Mutating an antibody Fv against a Deinococcus cupin protein

A loop glutamate, set between a proline and a pair of serines, is the landmark of this site on the target, a cupin domain-containing protein from Deinococcus. The starting antibody Fv meets it with an arginine and two aromatic side chains.

Target sequence: MSQYKVSQSDTTHGKDGEHHLIKGQQSSMRLWHREEPAGAKPESSNPYETLGYVTEGQMDLTVNGETITLRPGDSYCVPANAPHTYRITETLTAVEVNTPGTDK

Starting Fv: VH: EVQLQQSGAELVKPGASVKLSCTSSGFTFTSGGIQWVKQRPEEGLEWIGRIFPGSGTTKYDPKFQGKATITVDTSSNTAYLQLNSLTSEDTALYYCTRPSYSDTGWFDYWGQGTLVTVSA VL: DIQMTQSPASLSASVGETVTITCRASGNADGEVSWFQQKQGKSPQLLVYSASRLADGVPSRFSGSGSGTQYSLKINSLQPEDFGTYYCQHPSADSYTFGGGTKLEIK

Predicted complex (target, then binder):
């Protein structure tokens, strides 16, 4: 029960199956673990910045109207308030950090 | 608790303009978009357009280009729908709606609706 | 823009029956179709998103399915509270149109 660690067995999940990992004072972390391919999601915009890193699979990310394809080893940024959407094209694992941190 | 509180009913004359409001609470205002939907009596739902408050970016259905203008005031967490050159076809119930902050769903939260009646 | 053609426009069914409402997209909606229920005098409520995912609090007798251009909402074992109008919708960057609606009347 350390405030400095969250084990995988202790995580909660979001509606899309993302794992809510550790939360810091200024940031929060989430994990997309083996998310199956699906169609492009409705466009969204968040008040936080997301930095991500892909470890498995493939995703098309559209940010401010520009589409990029992300593969294992790629990092990406969704700036705060940027309109964006994504489409998982191969079973995806990615870690994301949000700044400022989210409640969940 | 997310709430979308809309302004009260409007009775207006043809040719006038009206500005409807939708105030968000329990929800970070810049999270997601704010959308407006029209429903005439005994008719279906029509999407008017949306705004992302954080960027000010708007998009409209072509049928509402020139008819509708969507704006926001981030200091009051309020979105507005202005309707111009009103006719009897603009008599309808107008909803504001928003997606959930953490969900992938679309049109998750709805205001109570504002009735606009255009009568000579 | 992708247009959504919904059928039937209306139907009547008895409590306990199973009904299916369909929605055809004019182009590939790529699995992003939502379904809404509107009871008389109320705001619409989300039932299904991403073709098959139930929104929070929606009874399991509701289910969505489909891909490409064909989508369905199925209601098993109709209850008296299920009457109202149902709408499909494709929420994308290019098209946000609703289907024309299906009025469900319970005998």
């Amino acid at each position: 029960m350390s405030q400095y660690k969250v084990s995988q067995s202790d995580t909660t999940h979001g509606k899309d199956g993302e794992h809510h990992l550790i939360k810091g004072q200024q940031s929060s972390m989430r994990l997309w673990h083996r998310e199956e391919p699906a169609g492009a999601k409705p466009e969204s915009s968040n008040p936080y910045e997301t930095l991500g890193y892909v470890t498995e699979g493939q995703m098309d990310l559209t940010v401010n109207g520009e589409t990029i394809t992300l593969r294992p080893g790629d990092s990406y940024c969704v700036p705060a308030n940027a309109p964006h959407t994504y489409r998982i094209t191969e079973t995806l694992t990615a870690v994301e950090v949000n700044t400022p941190g989210t409640d969940k | 608790e997310v709430q979308l509180q809309q302004s009260g009913a409007e009775l207006v004359k043809p040719g006038a303009s009206v500005k409807l409001s939708c105030t968000s609470s329990g929800f970070t205002f810049t999270s997601g978009g704010i959308q407006w939907v029209k429903q005439r009596p005994e008719e279906g739902l029509e999407w008017i357009g949306r705004i992302f408050p954080g960027s000010g970016t708007t998009k409209y259905d072509p049928k509402f280009q020139g008819k509708a203008t969507i704006t926001v005031d981030t200091s009051s967490n309020t979105a507005y729908l202005q309707l111009n050159s009103l006719t009897s076809e603009d008599t309808a119930l107008y909803y504001c709606t928003r997606p959930s902050y953490s969900d992938t769903g679309w049109f998750d939260y709805w205001g109570q609706g504002t009735l606009v009646t255009v009568s000579a | 823009d992708i247009q959504m053609t919904q059928s039937p426009a209306s139907l009547s069914a008895s409590v306990g029956e199973t009904v299916t409402i369909t929605c055809r997209a004019s182009g590939n909606a790529d699995g992003e179709v939502s379904w809404f229920q509107q009871k008389q005098g109320k705001s619409p409520q989300l039932l299904v998103y991403s073709a098959s995912r139930l929104a929070d609090g929606v009874p399991s007798r509701f289910s969505g399915s489909g891909s490409g251009t064909q989508y369905s909402l199925k209601i098993n074992s109709l209850q008296p509270e299920d009457f109202g109008t149902y709408y499909c919708q494709h929420p994308s960057a290019d098209s946000y149109t609703f289907g024309g609606g299906t009025k469900l009347e319970i005998k």

All structures here are computed, and each mutation's effect is inferred from the predicted interface rather than measured. Numbering is sequential along each chain, not by an antibody scheme. Each variant is built on and compared with the working design, meaning the best so far.

The first variant changes heavy-chain tyrosine 101 to valine, light-chain aspartate 30 to phenylalanine and light-chain glutamate 32 to methionine. Tyr101 has no consistent contact. In CDR-L1, Asp30 rests on target Gly39 and pairs with Arg87, while Glu32 forms a salt bridge with target Lys41. The combination is predicted to weaken binding greatly, and the Fv can no longer be placed reliably. Trading two charge pairs for hydrophobic groups may be too costly, though no single mutation can be blamed.

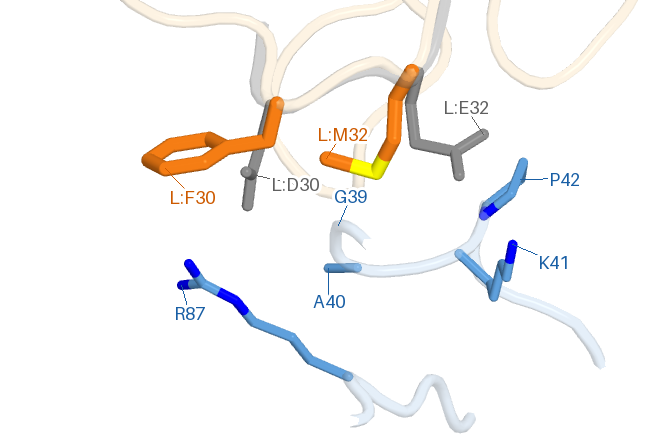
Light-chain aspartate 30 to phenylalanine and glutamate 32 to methionine, overlaid on the earlier pose near target Gly39, Lys41 and Arg87, with old side chains gray, new ones orange and target residues blue. Throughout, dashed lines are the polar contacts of just the one model drawn; the discussion ignores those that don't recur across predictions.

Next is heavy-chain serine 31 to glycine, in CDR-H1, where the serine lies against target Pro47. This is a poorer predicted binder. The glycine only grazes target Ser45, Asn46, Pro47 and Asn81, and the pose moves: heavy-chain Trp106 leaves target Pro42 and meets Lys15, while heavy-chain Asp103 reaches target His20. The small serine side chain probably helps keep the loop in register.

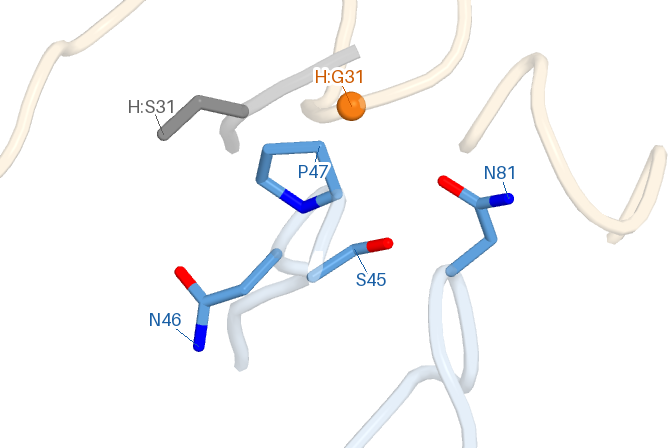
Heavy-chain serine 31 to glycine, with target Ser45, Asn46, Pro47 and Asn81.

Three heavy-chain mutations come together: threonine 28 to serine, serine 55 to threonine and aspartate 103 to glutamate. Thr28 sits on target Pro47, Ser55 brushes target Asn81 and Pro83, and Asp103 has no regular partner. The variant is expected to be a much weaker binder. No dependable pose emerges to show why, although each mutation adds or removes just one carbon.

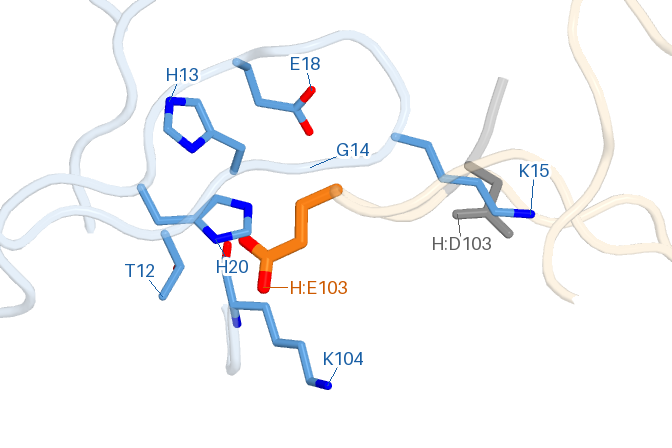
Heavy-chain aspartate 103 to glutamate, overlaid on the earlier pose near target Lys15, His20 and Lys104.

Heavy-chain glycine 32 to isoleucine alters a CDR-H1 residue whose backbone hydrogen-bonds to the backbone of target Ser45. It is predicted to be severely damaging, leaving the docking uncertain. Backbone pairing needs a close approach, which a branched side chain probably obstructs.

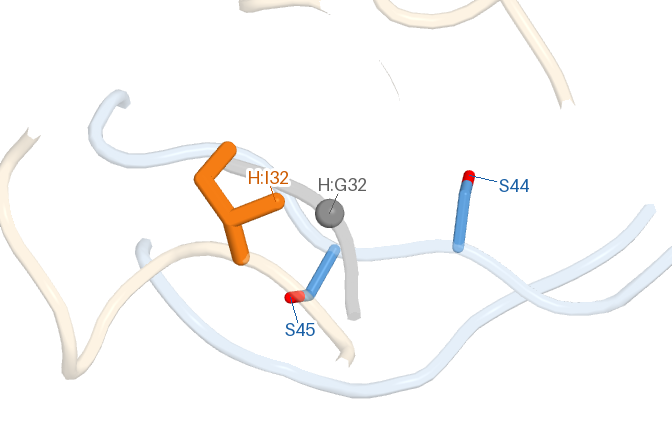
Heavy-chain glycine 32 to isoleucine, with target Ser44 and Ser45.

Another variant combines heavy-chain arginine 50 to tyrosine with light-chain tyrosine 49 to lysine and aspartate 56 to asparagine. Arg50, in CDR-H2, forms a salt bridge with target Glu43. Framework Tyr49 lies against target Lys15, which Asp56 just reaches. Binding is predicted to weaken, with no trustworthy pose. Charge is a plausible cause, since the target's glutamate loses a partner and its lysine faces a more positive surface, but the effects cannot be separated.

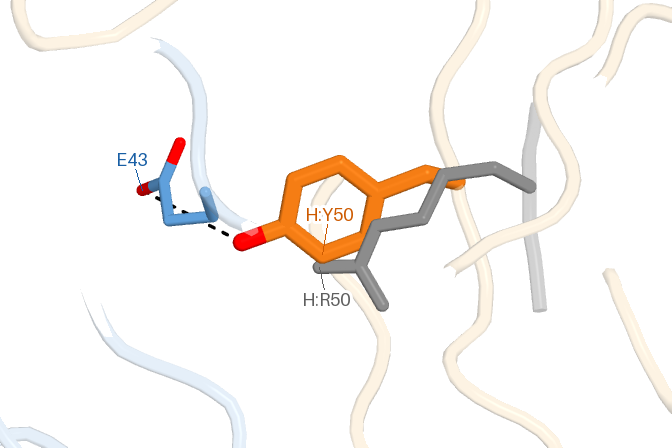
Heavy-chain arginine 50 to tyrosine, with target Glu43.

Light-chain proline 91 to phenylalanine replaces a CDR-L3 ring that nestles against target Pro42. The result is a far poorer predicted binder with no settled placement. Phenylalanine may be too large here, or the loop may depend on proline's constrained backbone.

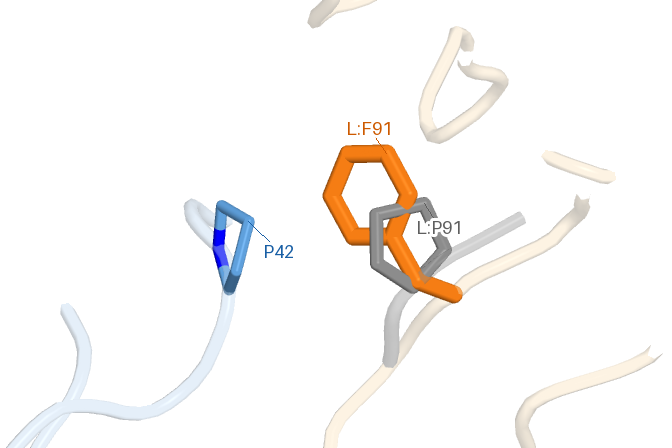
Light-chain proline 91 to phenylalanine, overlaid on the earlier pose beside target Pro42.

The next variant takes heavy-chain glycine 32 to aspartate, heavy-chain aspartate 103 to glutamate and light-chain tyrosine 96 to arginine. Gly32 holds the backbone bond to target Ser45, Asp103 lacks a stable contact, and Tyr96 skims target Glu43. Together they are predicted to weaken binding sharply, and the pose is unresolved. Losing glycine is a reasonable suspect given the isoleucine result, although Glu103 also appears in an earlier unfavorable combination.

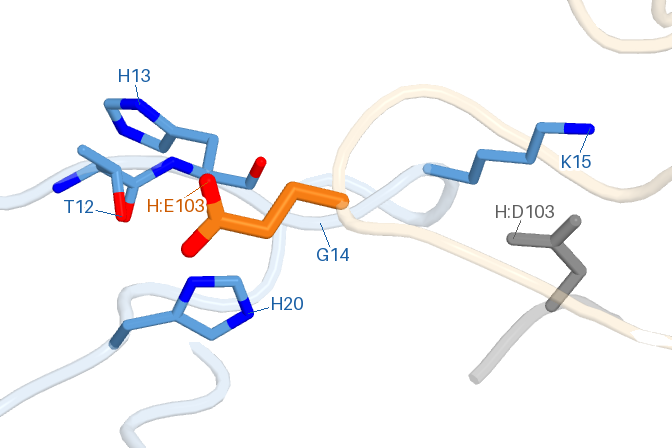
Heavy-chain aspartate 103 to glutamate, overlaid on the earlier pose near target His13, Lys15 and His20.

Heavy-chain tyrosine 101 to valine and light-chain glutamate 32 to methionine return, now with heavy-chain tryptophan 106 to phenylalanine. Tyr101 has no lasting contact, Glu32 pairs with target Lys41, and Trp106, in CDR-H3, covers target Pro42 and Glu43. This set is predicted to strengthen binding, and all three mutations enter the working design.

Val101 still has no steady partner, Phe106 keeps the contact with target Pro42, and Met32 lies along target Gly39, Ala40 and Lys41. Light-chain Tyr96 now also meets target Pro42. Better nonpolar packing along this loop could explain the gain, but the credit belongs to the group. The result also casts suspicion on light-chain Phe30 in the first variant, without isolating it.

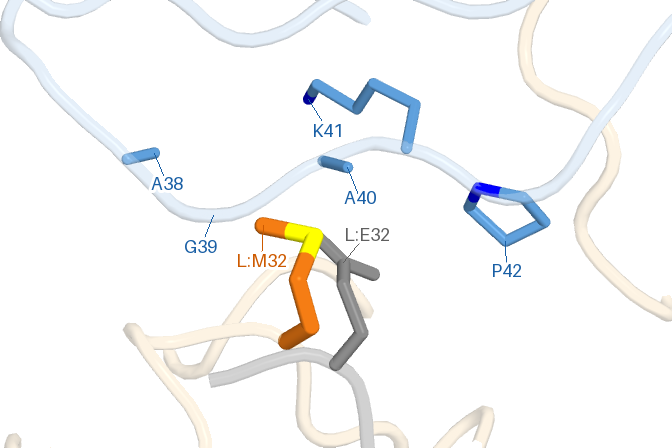
Light-chain glutamate 32 to methionine, with target Ala38 through Pro42.

Light-chain aspartate 94 to asparagine removes a charge from a CDR-L3 position with no persistent target contact. It is predicted to be tolerated, with essentially no change, and is not carried forward. Asparagine finds no partner either, which likely explains the indifference.

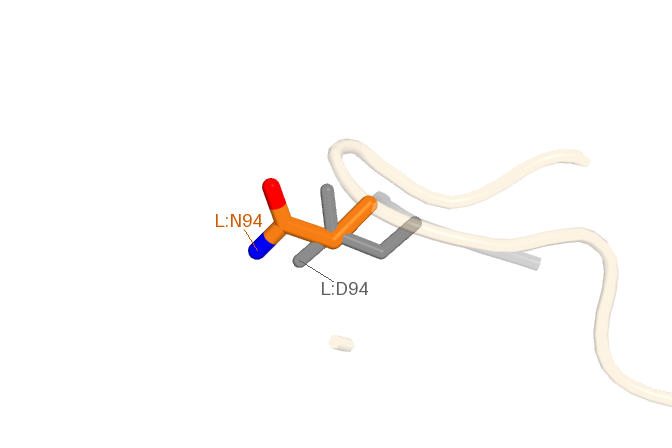
Light-chain aspartate 94 to asparagine, with no target residue near enough to draw.

Heavy-chain glycine 33 to serine adds a side chain at a CDR-H1 position that also lacks a regular contact. A much weaker binder is expected, with no reliable pose. Contacts do not explain this; glycine may be needed for the loop's shape or internal packing.

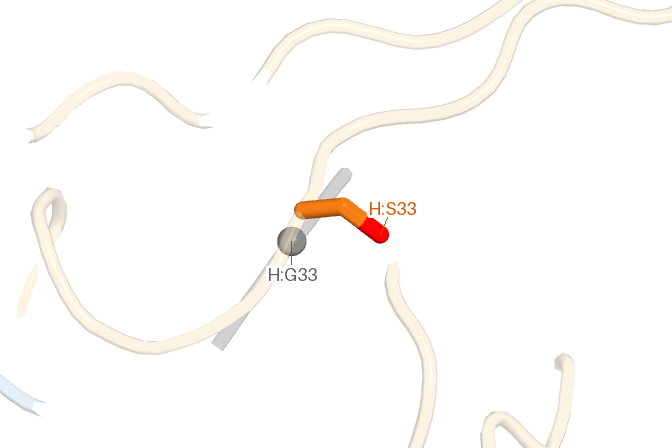
Heavy-chain glycine 33 to serine, with no target residue near enough to draw.

A heavy-chain trio follows: threonine 28 to isoleucine, lysine 59 to threonine and serine 100 to threonine. In the working design, the original residues lightly touch target Pro47, Glu43 and Lys15, respectively. The trio is predicted to be highly damaging and gives no convincing placement. Added bulk or the loss of a positive charge near target Glu43 could contribute.

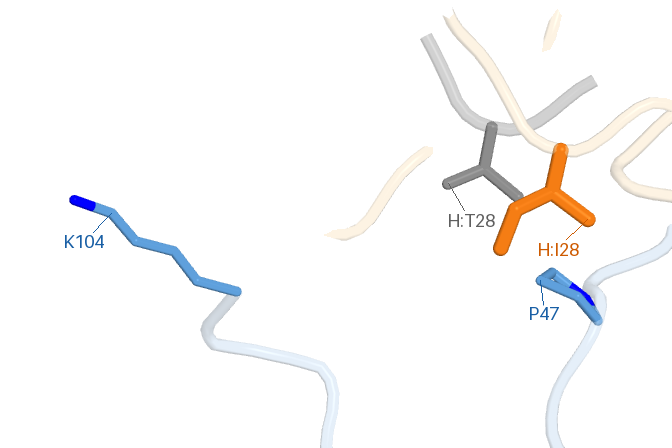
Heavy-chain threonine 28 to isoleucine, with target Pro47 and Lys104.

Light-chain tyrosine 96 to asparagine removes the CDR-L3 aromatic ring resting on target Pro42. This makes a poorer predicted binder. Asparagine holds no steady contact, and other interactions disappear: heavy-chain Thr57 with target Pro83, heavy-chain Asp103 with target Arg30, and light-chain Met32 with target Gly39. Aromatic faces suit proline rings, and this pairing probably steadies the wider interface.

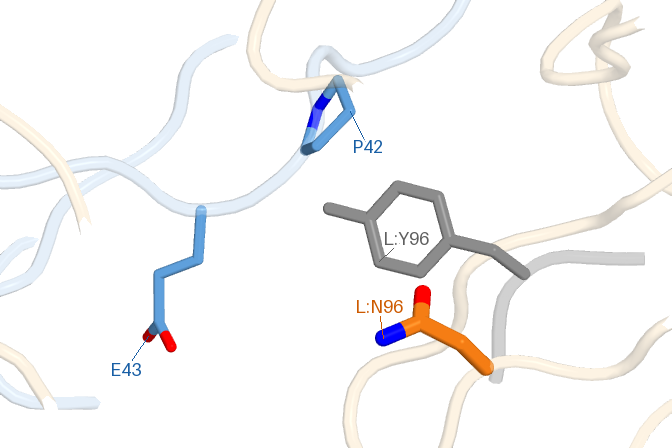
Light-chain tyrosine 96 to asparagine, with target Pro42 and Glu43.

Light-chain aspartate 56 to glutamate lengthens a CDR-L2 side chain that now forms a salt bridge with target Lys15. Predicted binding weakens greatly, and the complex has no clear arrangement. Since the charge is unchanged, reach or local geometry is the likely problem.

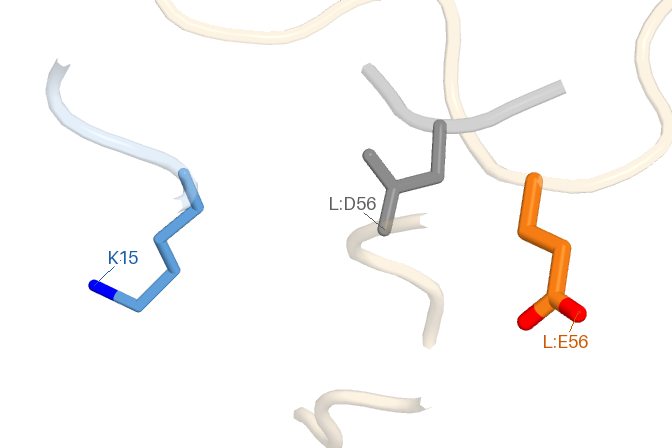
Light-chain aspartate 56 to glutamate, with target Lys15.

Heavy-chain aspartate 108 to glutamate lengthens a CDR-H3 side chain that also forms a salt bridge with target Lys15. The variant is expected to be a much stronger binder and becomes the working design. Glu108 itself only grazes that lysine. However, heavy-chain Asp103 gives up its salt bridge with target Arg30 to settle against target Asp16 and Tyr86, hydrogen-bonding to the tyrosine. Packing is lost between heavy-chain Phe106 and target Pro42, and between light-chain Asp30 and target Gly39. The benefit therefore seems indirect, perhaps a reseating of CDR-H3.

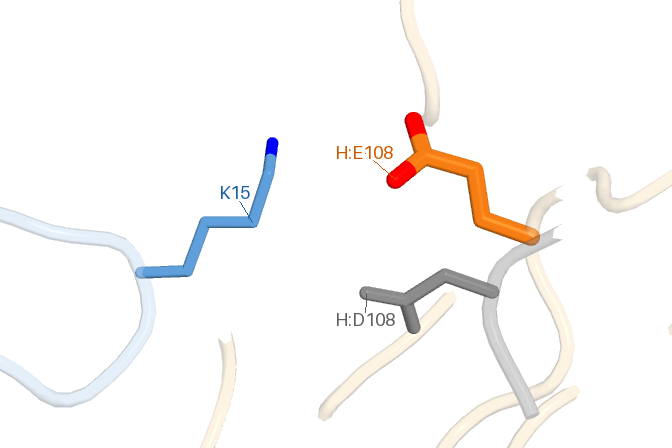
Heavy-chain aspartate 108 to glutamate, with target Lys15.

Heavy-chain phenylalanine 52 to valine shrinks a CDR-H2 residue that spans target Glu43, Ser44, Ser45 and Pro83. It is predicted to be very damaging, and no credible pose remains. Valine is probably too short to cover both target loops as the ring does.

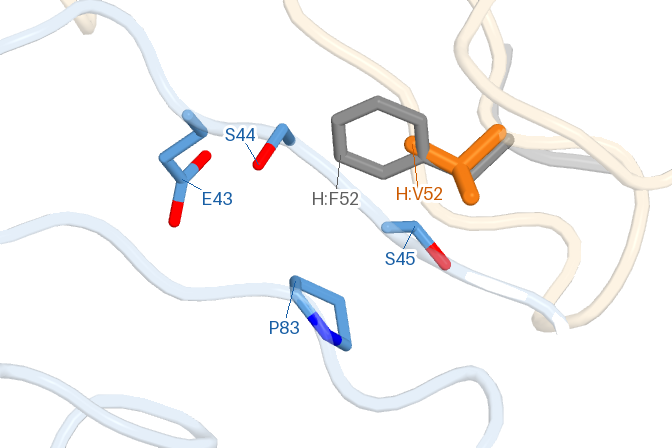
Heavy-chain phenylalanine 52 to valine, overlaid on the earlier pose near target Glu43, Ser44, Ser45 and Pro83.

The best design overall carries heavy-chain tyrosine 101 to valine, tryptophan 106 to phenylalanine and aspartate 108 to glutamate, plus light-chain glutamate 32 to methionine. It is a far better predicted binder than the start, with a confidently modelled interface.

Final Fv: VH: EVQLQQSGAELVKPGASVKLSCTSSGFTFTSGGIQWVKQRPEEGLEWIGRIFPGSGTTKYDPKFQGKATITVDTSSNTAYLQLNSLTSEDTALYYCTRPSVSDTGFFEYWGQGTLVTVSA VL: DIQMTQSPASLSASVGETVTITCRASGNADGMVSWFQQKQGKSPQLLVYSASRLADGVPSRFSGSGSGTQYSLKINSLQPEDFGTYYCQHPSADSYTFGGGTKLEIK

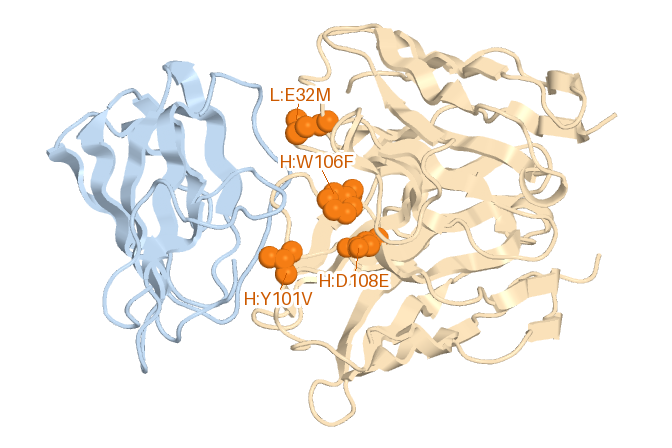
The whole final complex, with the target pale blue, the Fv pale orange and side chains that differ from the start as orange spheres.

The predictions favor a close fit along the target loop from Ala38 to Pro47. On the heavy chain, that means positive Arg50 and Lys59 at target Glu43, a broad aromatic Phe52 reaching across to target Pro83, Gly32 for backbone pairing with target Ser45, and small Thr28 and Ser31 against target Pro47. On the light chain, it means the rings of Pro91 and Tyr96 around target Pro42, polar Asp30 hydrogen-bonding to the backbone of target Gly39, and flexible Met32 along target Lys41, the last favored only in combination.

Around target Lys15, the predictions favor packing from light-chain Tyr49 and heavy-chain Ser100, Ser102 and Phe106, with aspartate at light-chain 56 but glutamate at heavy-chain 108. Short polar groups suit the neighboring surface, where heavy-chain Ser102 hydrogen-bonds to target Asp16 and heavy-chain Asp103 engages target Tyr86 and Lys104, despite lying near the like charge of Asp16. The models argue against adding side chains at heavy-chain Gly32 or Gly33, trimming heavy-chain Ser31 or Phe52, enlarging light-chain Pro91, removing the ring of light-chain Tyr96, or assuming that a one-carbon change is harmless.